# Binding a charged and aromatic surface on an N-acetyltransferase

A binder for this site on an N-acetyltransferase from *Enterococcus faecalis* faces a mixed chemical problem. Positively charged arginines and lysines lie among aromatic rings and exposed loops, so nonpolar surface must be covered without leaving polar groups short of partners.

Target sequence: MSKIDIKVYIPPYNKQNFYSLMGKYFAERVYRRKLPYLINTSSTIWFLLMNKERIIGFSSIQISNEFIDIGDVFVEDENDDTRKYLLEKVLFFIDKKCEKKCVRISLKKDQYLNNLKHYCFKQYRETKNYLFFRREINEQD

Starting minibinder, 66 residues: ESPEEHIGEFIDAAREDGFKLPKQKLSELEKYLKMFYEEAKKKGDKKRMKRIKRVLKKLRKFRKSQ

Predicted structure:
């Protein structure tokens, strides 16, 4: 029986429980290389992609006065369909549970998901290794 | 891929987008850059040493500005 689920951590949450699942991504060298800029703050909301009790991916958002910033969209097996699924769940949460704000996301160029245009994201910055997208508040649509 | 280049791009994006970074993250990034510098020095890689120094300067300027 396949049990793929999204476990959402909204502050305040139990940090021991959170780090029992996420701790390796912050601590182990193999993951620090893959995720060198992973940040947890007091306001970060986490989306853990679970196969039963095993974490298989995650993402996050940070909400500020003007923006909702989507963090890494990480999946262990690097499967593009799984990454798209996770991103879609994060966007669904944003659209249903958050005040309307400009939404921003950055992606490594080798992990670019062309479906971002489908969700009304427009590129606003490109660096050597990253593409940056944002979705404006759409008050009249 | 060069990790110091990624750190540099991260700092630029944070500055331009108005992100503030936690003090703990800034200290962590500086520690990594210093570690990468010593690795480059042991290998005699002067081009990488210069690149890391530029990123360190950028990080320190960013820390002062927030």
């Amino acid at each position: 029986m396949s049990k793929i689920d999204i476990k959402v951590y909204i502050p305040p949450y139990n940090k021991q429980n959170f780090y029992s699942l996420m701790g390796k991504y912050f601590a182990e060298r193999v993951y620090r290389r893959k995720l060198p800029y992973l940040i947890n703050t007091s306001s970060t909301i986490w989306f853990l992609l679970m196969n039963k009790e095993r974490i298989i991916g995650f993402s996050s958002i940070q909400i500020s006065n003007e923006f909702i910033d989507i963090g890494d969209v990480f999946v262990e097996d690097e499967n593009d369909d799984t990454r798209k699924y996770l991103l879609e769940k994060v966007l669904f949460f944003i659209d249903k549970k958050c005040e309307k704000k400009c939404v921003r996301i950055s992606l490594k160029k080798d992990q670019y998901l062309n479906n971002l245009k489908h969700y009304c994201f427009k590129q606003y910055r490109e660096t050597k290794n990253y593409l940056f997208f944002r979705r404006e508040i759409n008050e009249q649509d | 891929e060069s990790p110091e280049e990624h750190i540099g791009e991260f700092i630029d994006a944070a500055r331009e987008d108005g992100f503030k970074l936690p003090k703990q993250k800034l200290s962590e990034l500086e520690k990594y850059l210093k570690m990468f510098y010593e690795e480059a020095k042991k290998k005699g890689d002067k081009k990488r040493m210069k690149r890391i120094k530029r990123v360190l300067k950028k990080l320190r300027k960013f820390r002062k500005s927030q």

All structures and outcomes here are computed predictions, with no experimental measurement behind them. Each trial mutates the template, meaning the best design so far, and is compared with it.

## The two contact helices

Q: In trial 1, what does p.Glu9Ile do in binder helix 1?

A: The variant is predicted to bind more weakly and is dropped. Glu9 hydrogen-bonds to target Thr127 and Asn129 and rests against Tyr130. Isoleucine's side chain cannot form such bonds, which may be why this binder cannot be placed reliably.

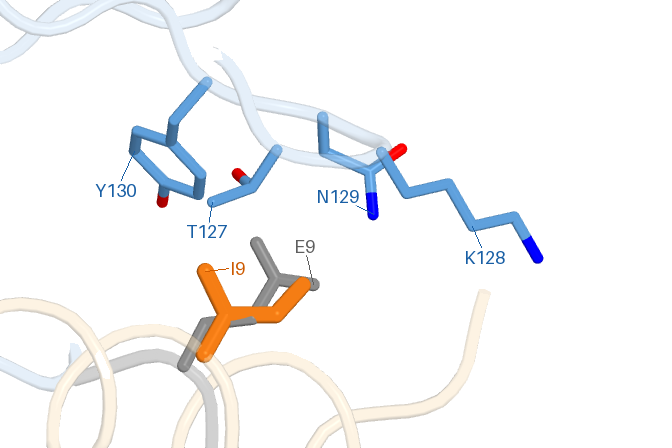
The p.Glu9Ile mutation, old side chain gray and new orange, with target Thr127, Lys128, Asn129 and Tyr130 in blue. Only one of the repeated predictions is pictured each time, with dashes for its possible hydrogen bonds; only those that persist from model to model count as bonds in the text.

Q: How does p.Met35Glu, in helix 2, fare in trial 2?

A: It is predicted to bind more tightly and becomes the template. Met35 has no consistent partner, whereas Glu35 forms a salt bridge with target Arg29, and binder Phe36 now meets target Arg33. An acid plausibly suits this basic target helix.

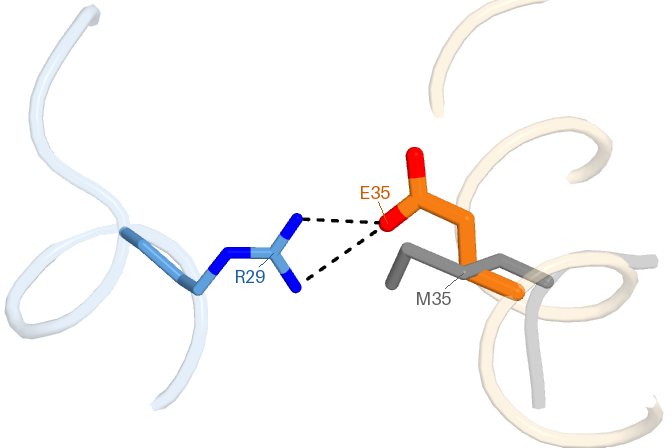
The p.Met35Glu mutation with target Arg29.

Q: What follows from p.His6Gly, in helix 1, in trial 3?

A: The variant is predicted to bind far more weakly. His6 lies against target Asn129 and Tyr130, hydrogen-bonding to the latter. Glycine removes that side chain and may loosen the helix, and no dependable pose emerges.

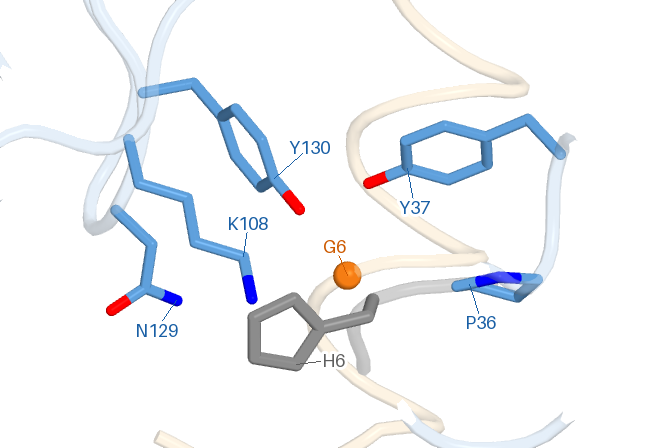
The p.His6Gly mutation with target Pro36, Asn129 and Tyr130.

Q: Trial 4 puts p.Glu28Tyr into helix 2; what happens?

A: This design is predicted to bind far more weakly. Glu28 has no stable contact in this template and the variant's placement is uncertain, so contacts do not explain the result. The ring may be too bulky.

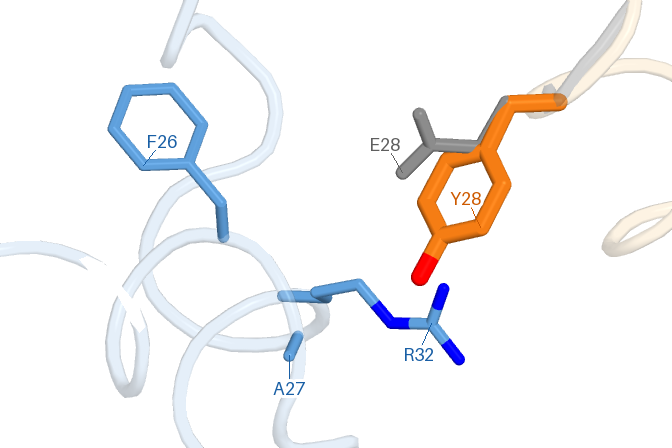
The p.Glu28Tyr variant overlaid on the earlier pose, with target Phe26, Ala27 and Arg32.

Q: How do p.His6Ile and p.Tyr32Glu, one on each helix, perform in trial 5?

A: The double mutant is predicted to bind far more weakly, with no reliable pose. It gives up the histidine that bonds to target Tyr130 and the ring that leans on target Arg32. Their separate costs are unknown.

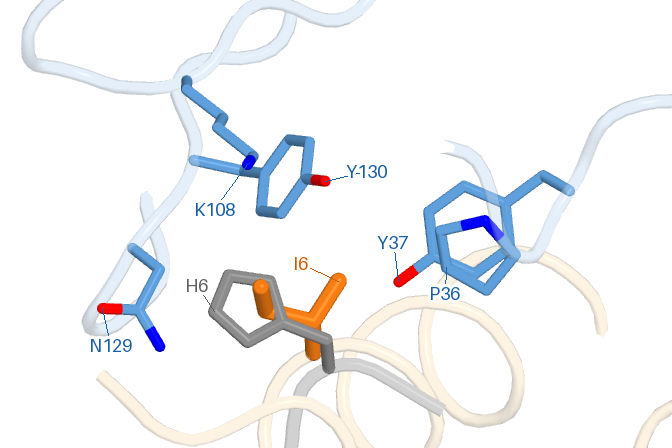
The p.His6Ile mutation with target Pro36, Asn129 and Tyr130.

## Binder position 32 and the amino-terminal region

Q: What is the effect of p.Tyr32Arg in trial 6?

A: The variant is predicted to bind more tightly and is carried forward. Like tyrosine, binder Arg32 touches target Arg32, but it also hydrogen-bonds to the backbone of target Leu35, Pro36 and Leu38. These bonds probably outweigh the repulsion between like charges. The pose shifts, bringing binder Pro3 and Ile7 onto target Pro36 while some other packing is lost.

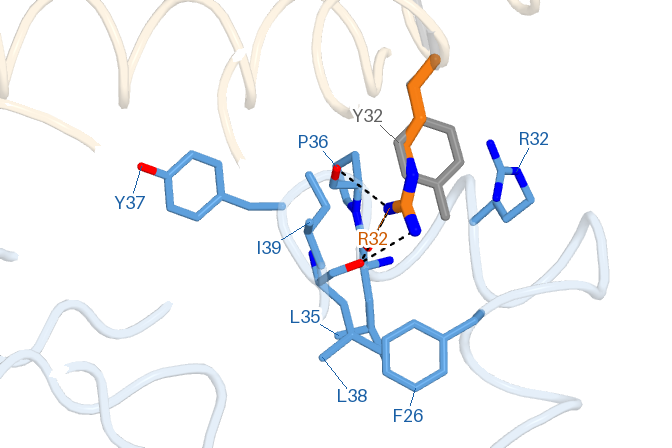
The p.Tyr32Arg mutation, old binder overlaid on the new pose, with target Arg32, Leu35, Pro36 and Leu38.

Q: In trial 7, what does p.Glu1Gln do at the binder's tip?

A: The result is predicted to bind far more weakly, so the template stays. Glu1 has no regular partner, while Gln1 touches and hydrogen-bonds to target Asn129. That added contact leaves the decline unexplained.

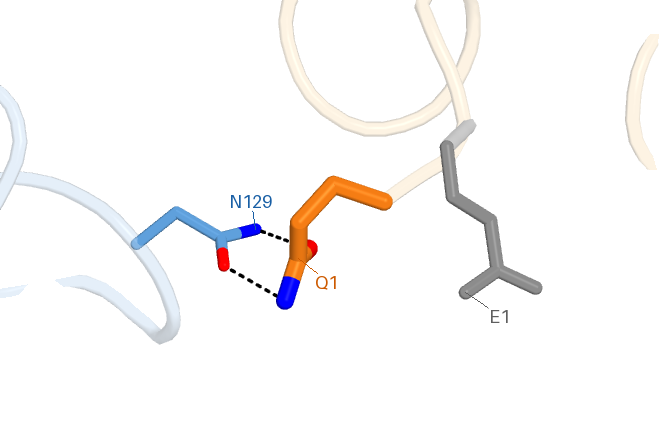
The p.Glu1Gln mutation with target Asn129.

Q: Trial 8 pairs p.Phe19Ile, in the connecting loop, with p.Arg32Tyr; what results?

A: Predicted binding is about the same, and neither mutation is kept. Phe19 rests on target Arg104, which Ile19 only grazes, and Tyr32 lacks arginine's backbone bonds. The pose shifts and binder Asp17 gains contacts with target Arg104 and Tyr124, perhaps compensating.

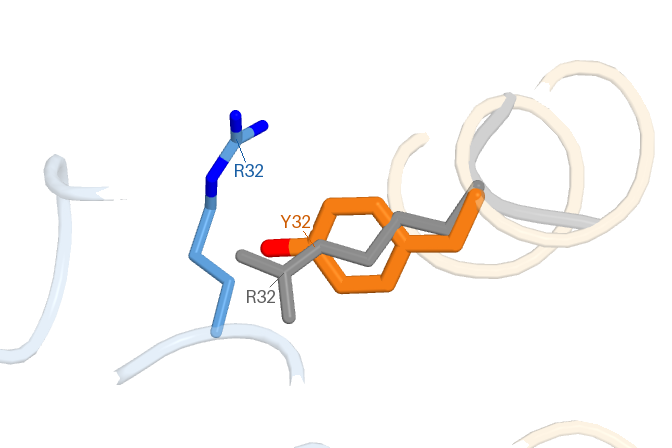
The p.Arg32Tyr mutation, old binder overlaid on the new pose, with target Arg32.

Q: What comes of combining p.Glu1Gln with helix 1's p.Phe10Lys in trial 9?

A: The pair is predicted to bind more tightly, and both mutations enter the template. Lys10 keeps phenylalanine's packing against target Tyr37, Tyr130 and Phe132 and adds a hydrogen bond to Ser106. Gln1 contacts target Asn129 and Tyr130. Comparison with trial 7 points to lysine as the helpful change in this background, probably because it combines a nonpolar stem with a polar tip.

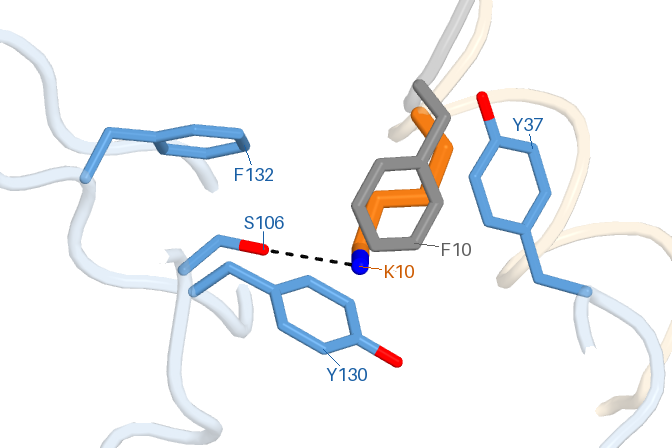
The p.Phe10Lys mutation with target Tyr37, Ser106, Tyr130 and Phe132.

## Around the target's arginines

Q: How does trial 10 turn out, with p.Pro3Tyr near the start of helix 1?

A: The variant is predicted to bind far more weakly. Pro3 nestles against target Arg33 and Pro36, whereas the tyrosine version finds no convincing pose. Proline's compact shape or rigidity may matter here.

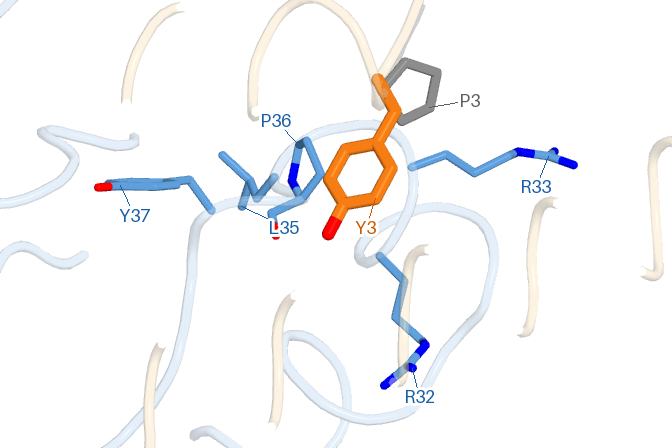
The p.Pro3Tyr variant overlaid on the earlier pose, with target Arg33 and Pro36.

Q: What do p.Glu16Gln in helix 1 and p.Glu39Asp in helix 2 do in trial 11?

A: They leave predicted binding essentially unchanged and are not retained. Gln16 replaces a salt bridge to target Arg125 with a hydrogen bond, and Asp39 preserves the bridge to target Arg29. Both arginines keep a polar partner, which may suffice.

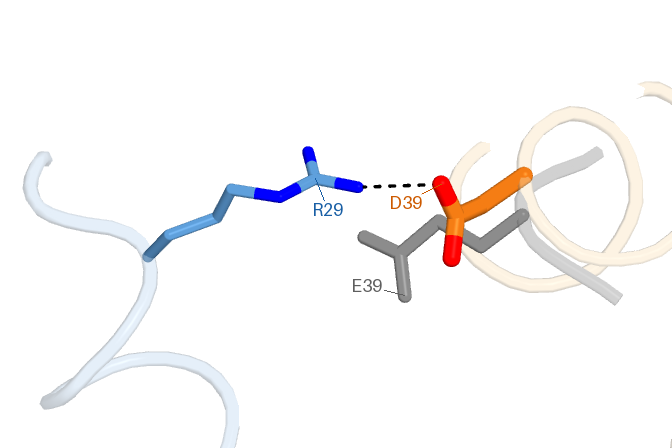
The p.Glu39Asp mutation with target Arg29.

Q: Trial 12 makes p.Lys10Phe and p.Glu16Trp; how does the design respond?

A: It is predicted to bind far more weakly. Both positions still pack against the target, but the hydrogen bond to target Ser106 and the salt bridge to Arg125 disappear. Gln1 with Phe10 also fares poorly in trial 7, so tryptophan need not be responsible.

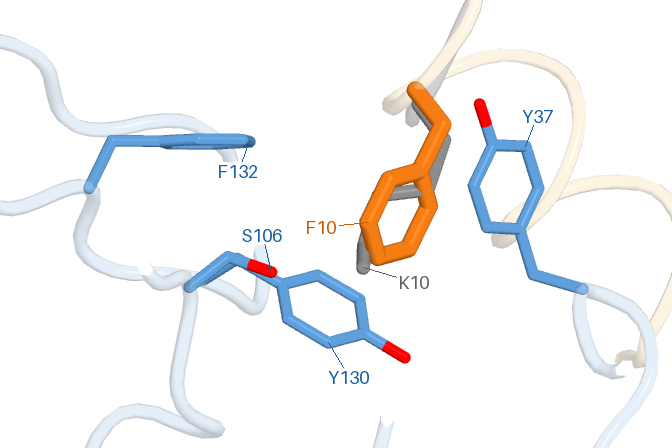
The p.Lys10Phe mutation with target Tyr37, Ser106, Tyr130 and Phe132.

Q: What does p.Glu28Ala change in trial 13?

A: The variant is predicted to bind about as tightly, and the template stands. Glu28 now touches target Ile39, as does alanine. Together with trial 4, on an earlier template, this suggests that charge matters less here than avoiding bulk.

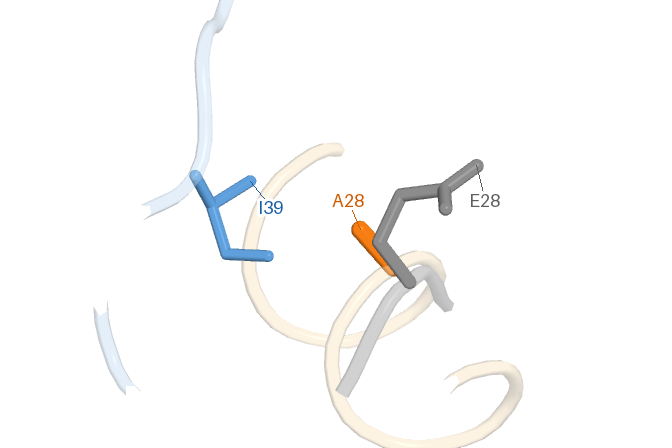
The p.Glu28Ala mutation with target Ile39.

Q: How does p.Glu39Asp fare alone in trial 14?

A: Predicted binding holds level, and Glu39 stays. Aspartate keeps the salt bridge to target Arg29 and adds another to Arg33 without evident benefit. Either acid seems adequate.

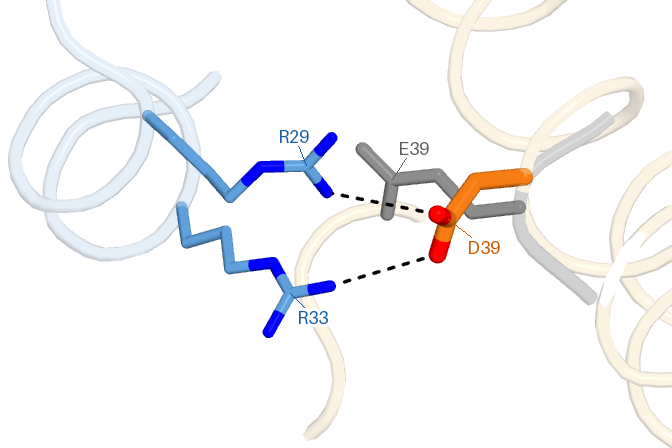
The p.Glu39Asp mutation with target Arg29 and Arg33.

Q: What happens with p.Pro3Glu in trial 15?

A: This design is predicted to bind far more weakly. Glu3 retains proline's contacts with target Arg33 and Pro36 and even forms a salt bridge with Arg33, so local contacts do not explain the loss. As in trial 10, proline may be important for shaping the start of the helix.

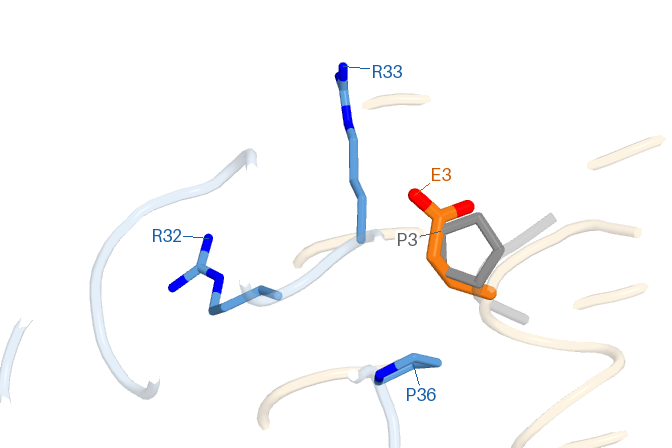
The p.Pro3Glu mutation with target Arg32, Arg33 and Pro36.

## The target's loops

Q: In trial 16, what is the outcome of p.Glu9Leu with p.Arg32Phe?

A: The combination is predicted to bind far more weakly and cannot be positioned with confidence. Binder Glu9 hydrogen-bonds to the target loop from Thr127 to Asn129, and binder Arg32 to the loop around Pro36. Neither nonpolar replacement can do so, though their individual effects are unresolved.

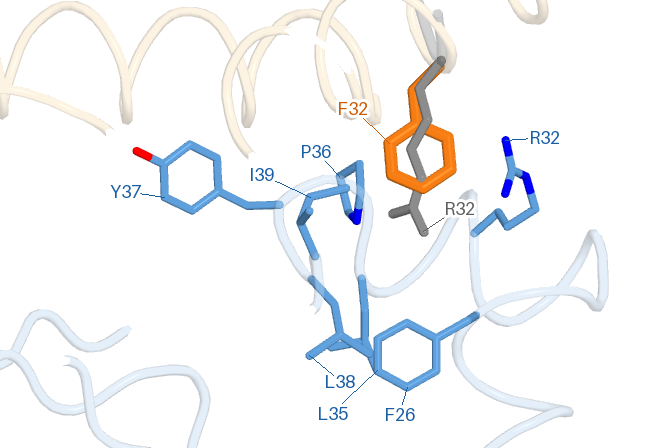
The p.Arg32Phe mutation overlaid on the earlier pose, with target Arg32, Leu35, Pro36 and Leu38.

Q: Where does p.Arg32Ser leave the design in trial 17?

A: It is predicted to bind far more weakly. Arginine reaches the backbone of target Leu35, Pro36 and Leu38, whereas serine makes no lasting contact. Although polar, serine is probably too short.

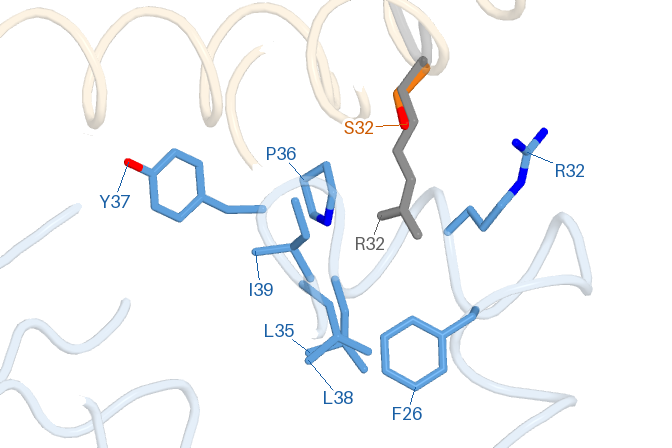
The p.Arg32Ser mutation with target Leu35, Pro36, Leu38 and Ile39.

Q: What does p.Gln1Thr do in trial 18?

A: The variant is predicted to bind about equally well, and Gln1 remains. Both residues touch target Asn129, and threonine hydrogen-bonds to it instead of Tyr130, apparently an even exchange.

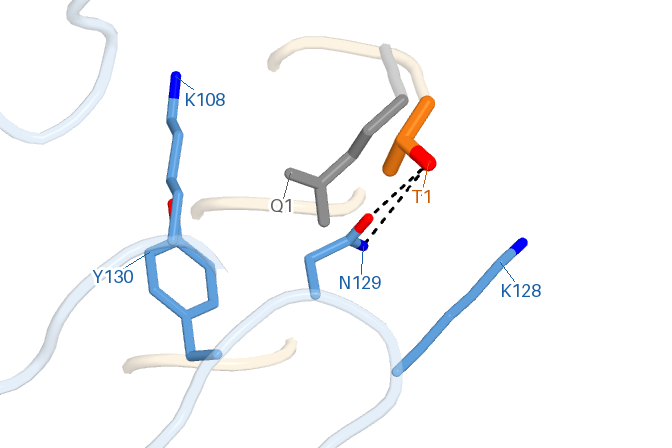
The p.Gln1Thr mutation with target Lys108, Lys128, Asn129 and Tyr130.

## The whole interface

The best design comes from trial 9 and carries p.Glu1Gln, p.Phe10Lys, p.Tyr32Arg and p.Met35Glu. It has a confidently modelled interface and is predicted to bind far more tightly than the start.

Final sequence: QSPEEHIGEKIDAAREDGFKLPKQKLSELEKRLKEFYEEAKKKGDKKRMKRIKRVLKKLRKFRKSQ

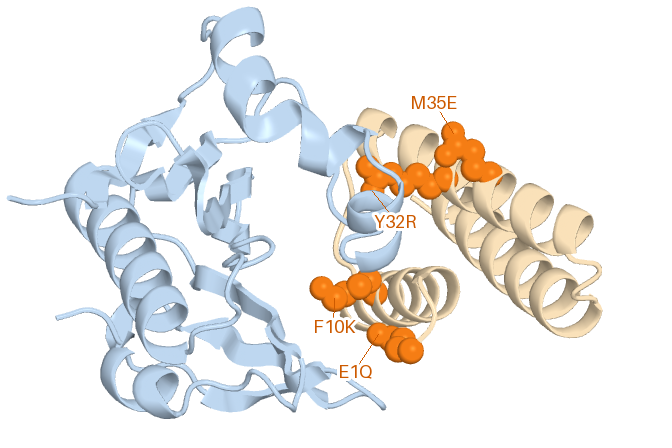
The final complex, target pale blue and binder pale orange, with side chains that differ from the start as orange spheres.

On binder helix 1, the predictions favor proline at position 3, histidine at 6 beside target Tyr130, and glutamate at 9 for the neighboring loop. With Gln1 present, they favor lysine at 10, which lies among the target's aromatic rings and bonds to its Ser106. Position 16 appears to accept glutamate or glutamine opposite target Arg125.

On helix 2, they favor arginine at 32, long enough to donate hydrogen bonds to the target's loop backbone, although tyrosine paired with Ile19 does about as well. Acids at 35 and 39 complement the target's basic helix, pairing with its Arg32 and Arg29 respectively in the final model.

The predictions argue against replacing Pro3 or His6, making position 9 nonpolar, putting a large ring at 28 or shortening position 32 to serine. Overall, they favor side chains that both pack against this target and reach its hydrogen-bonding groups, though an extra contact alone does not ensure tighter predicted binding.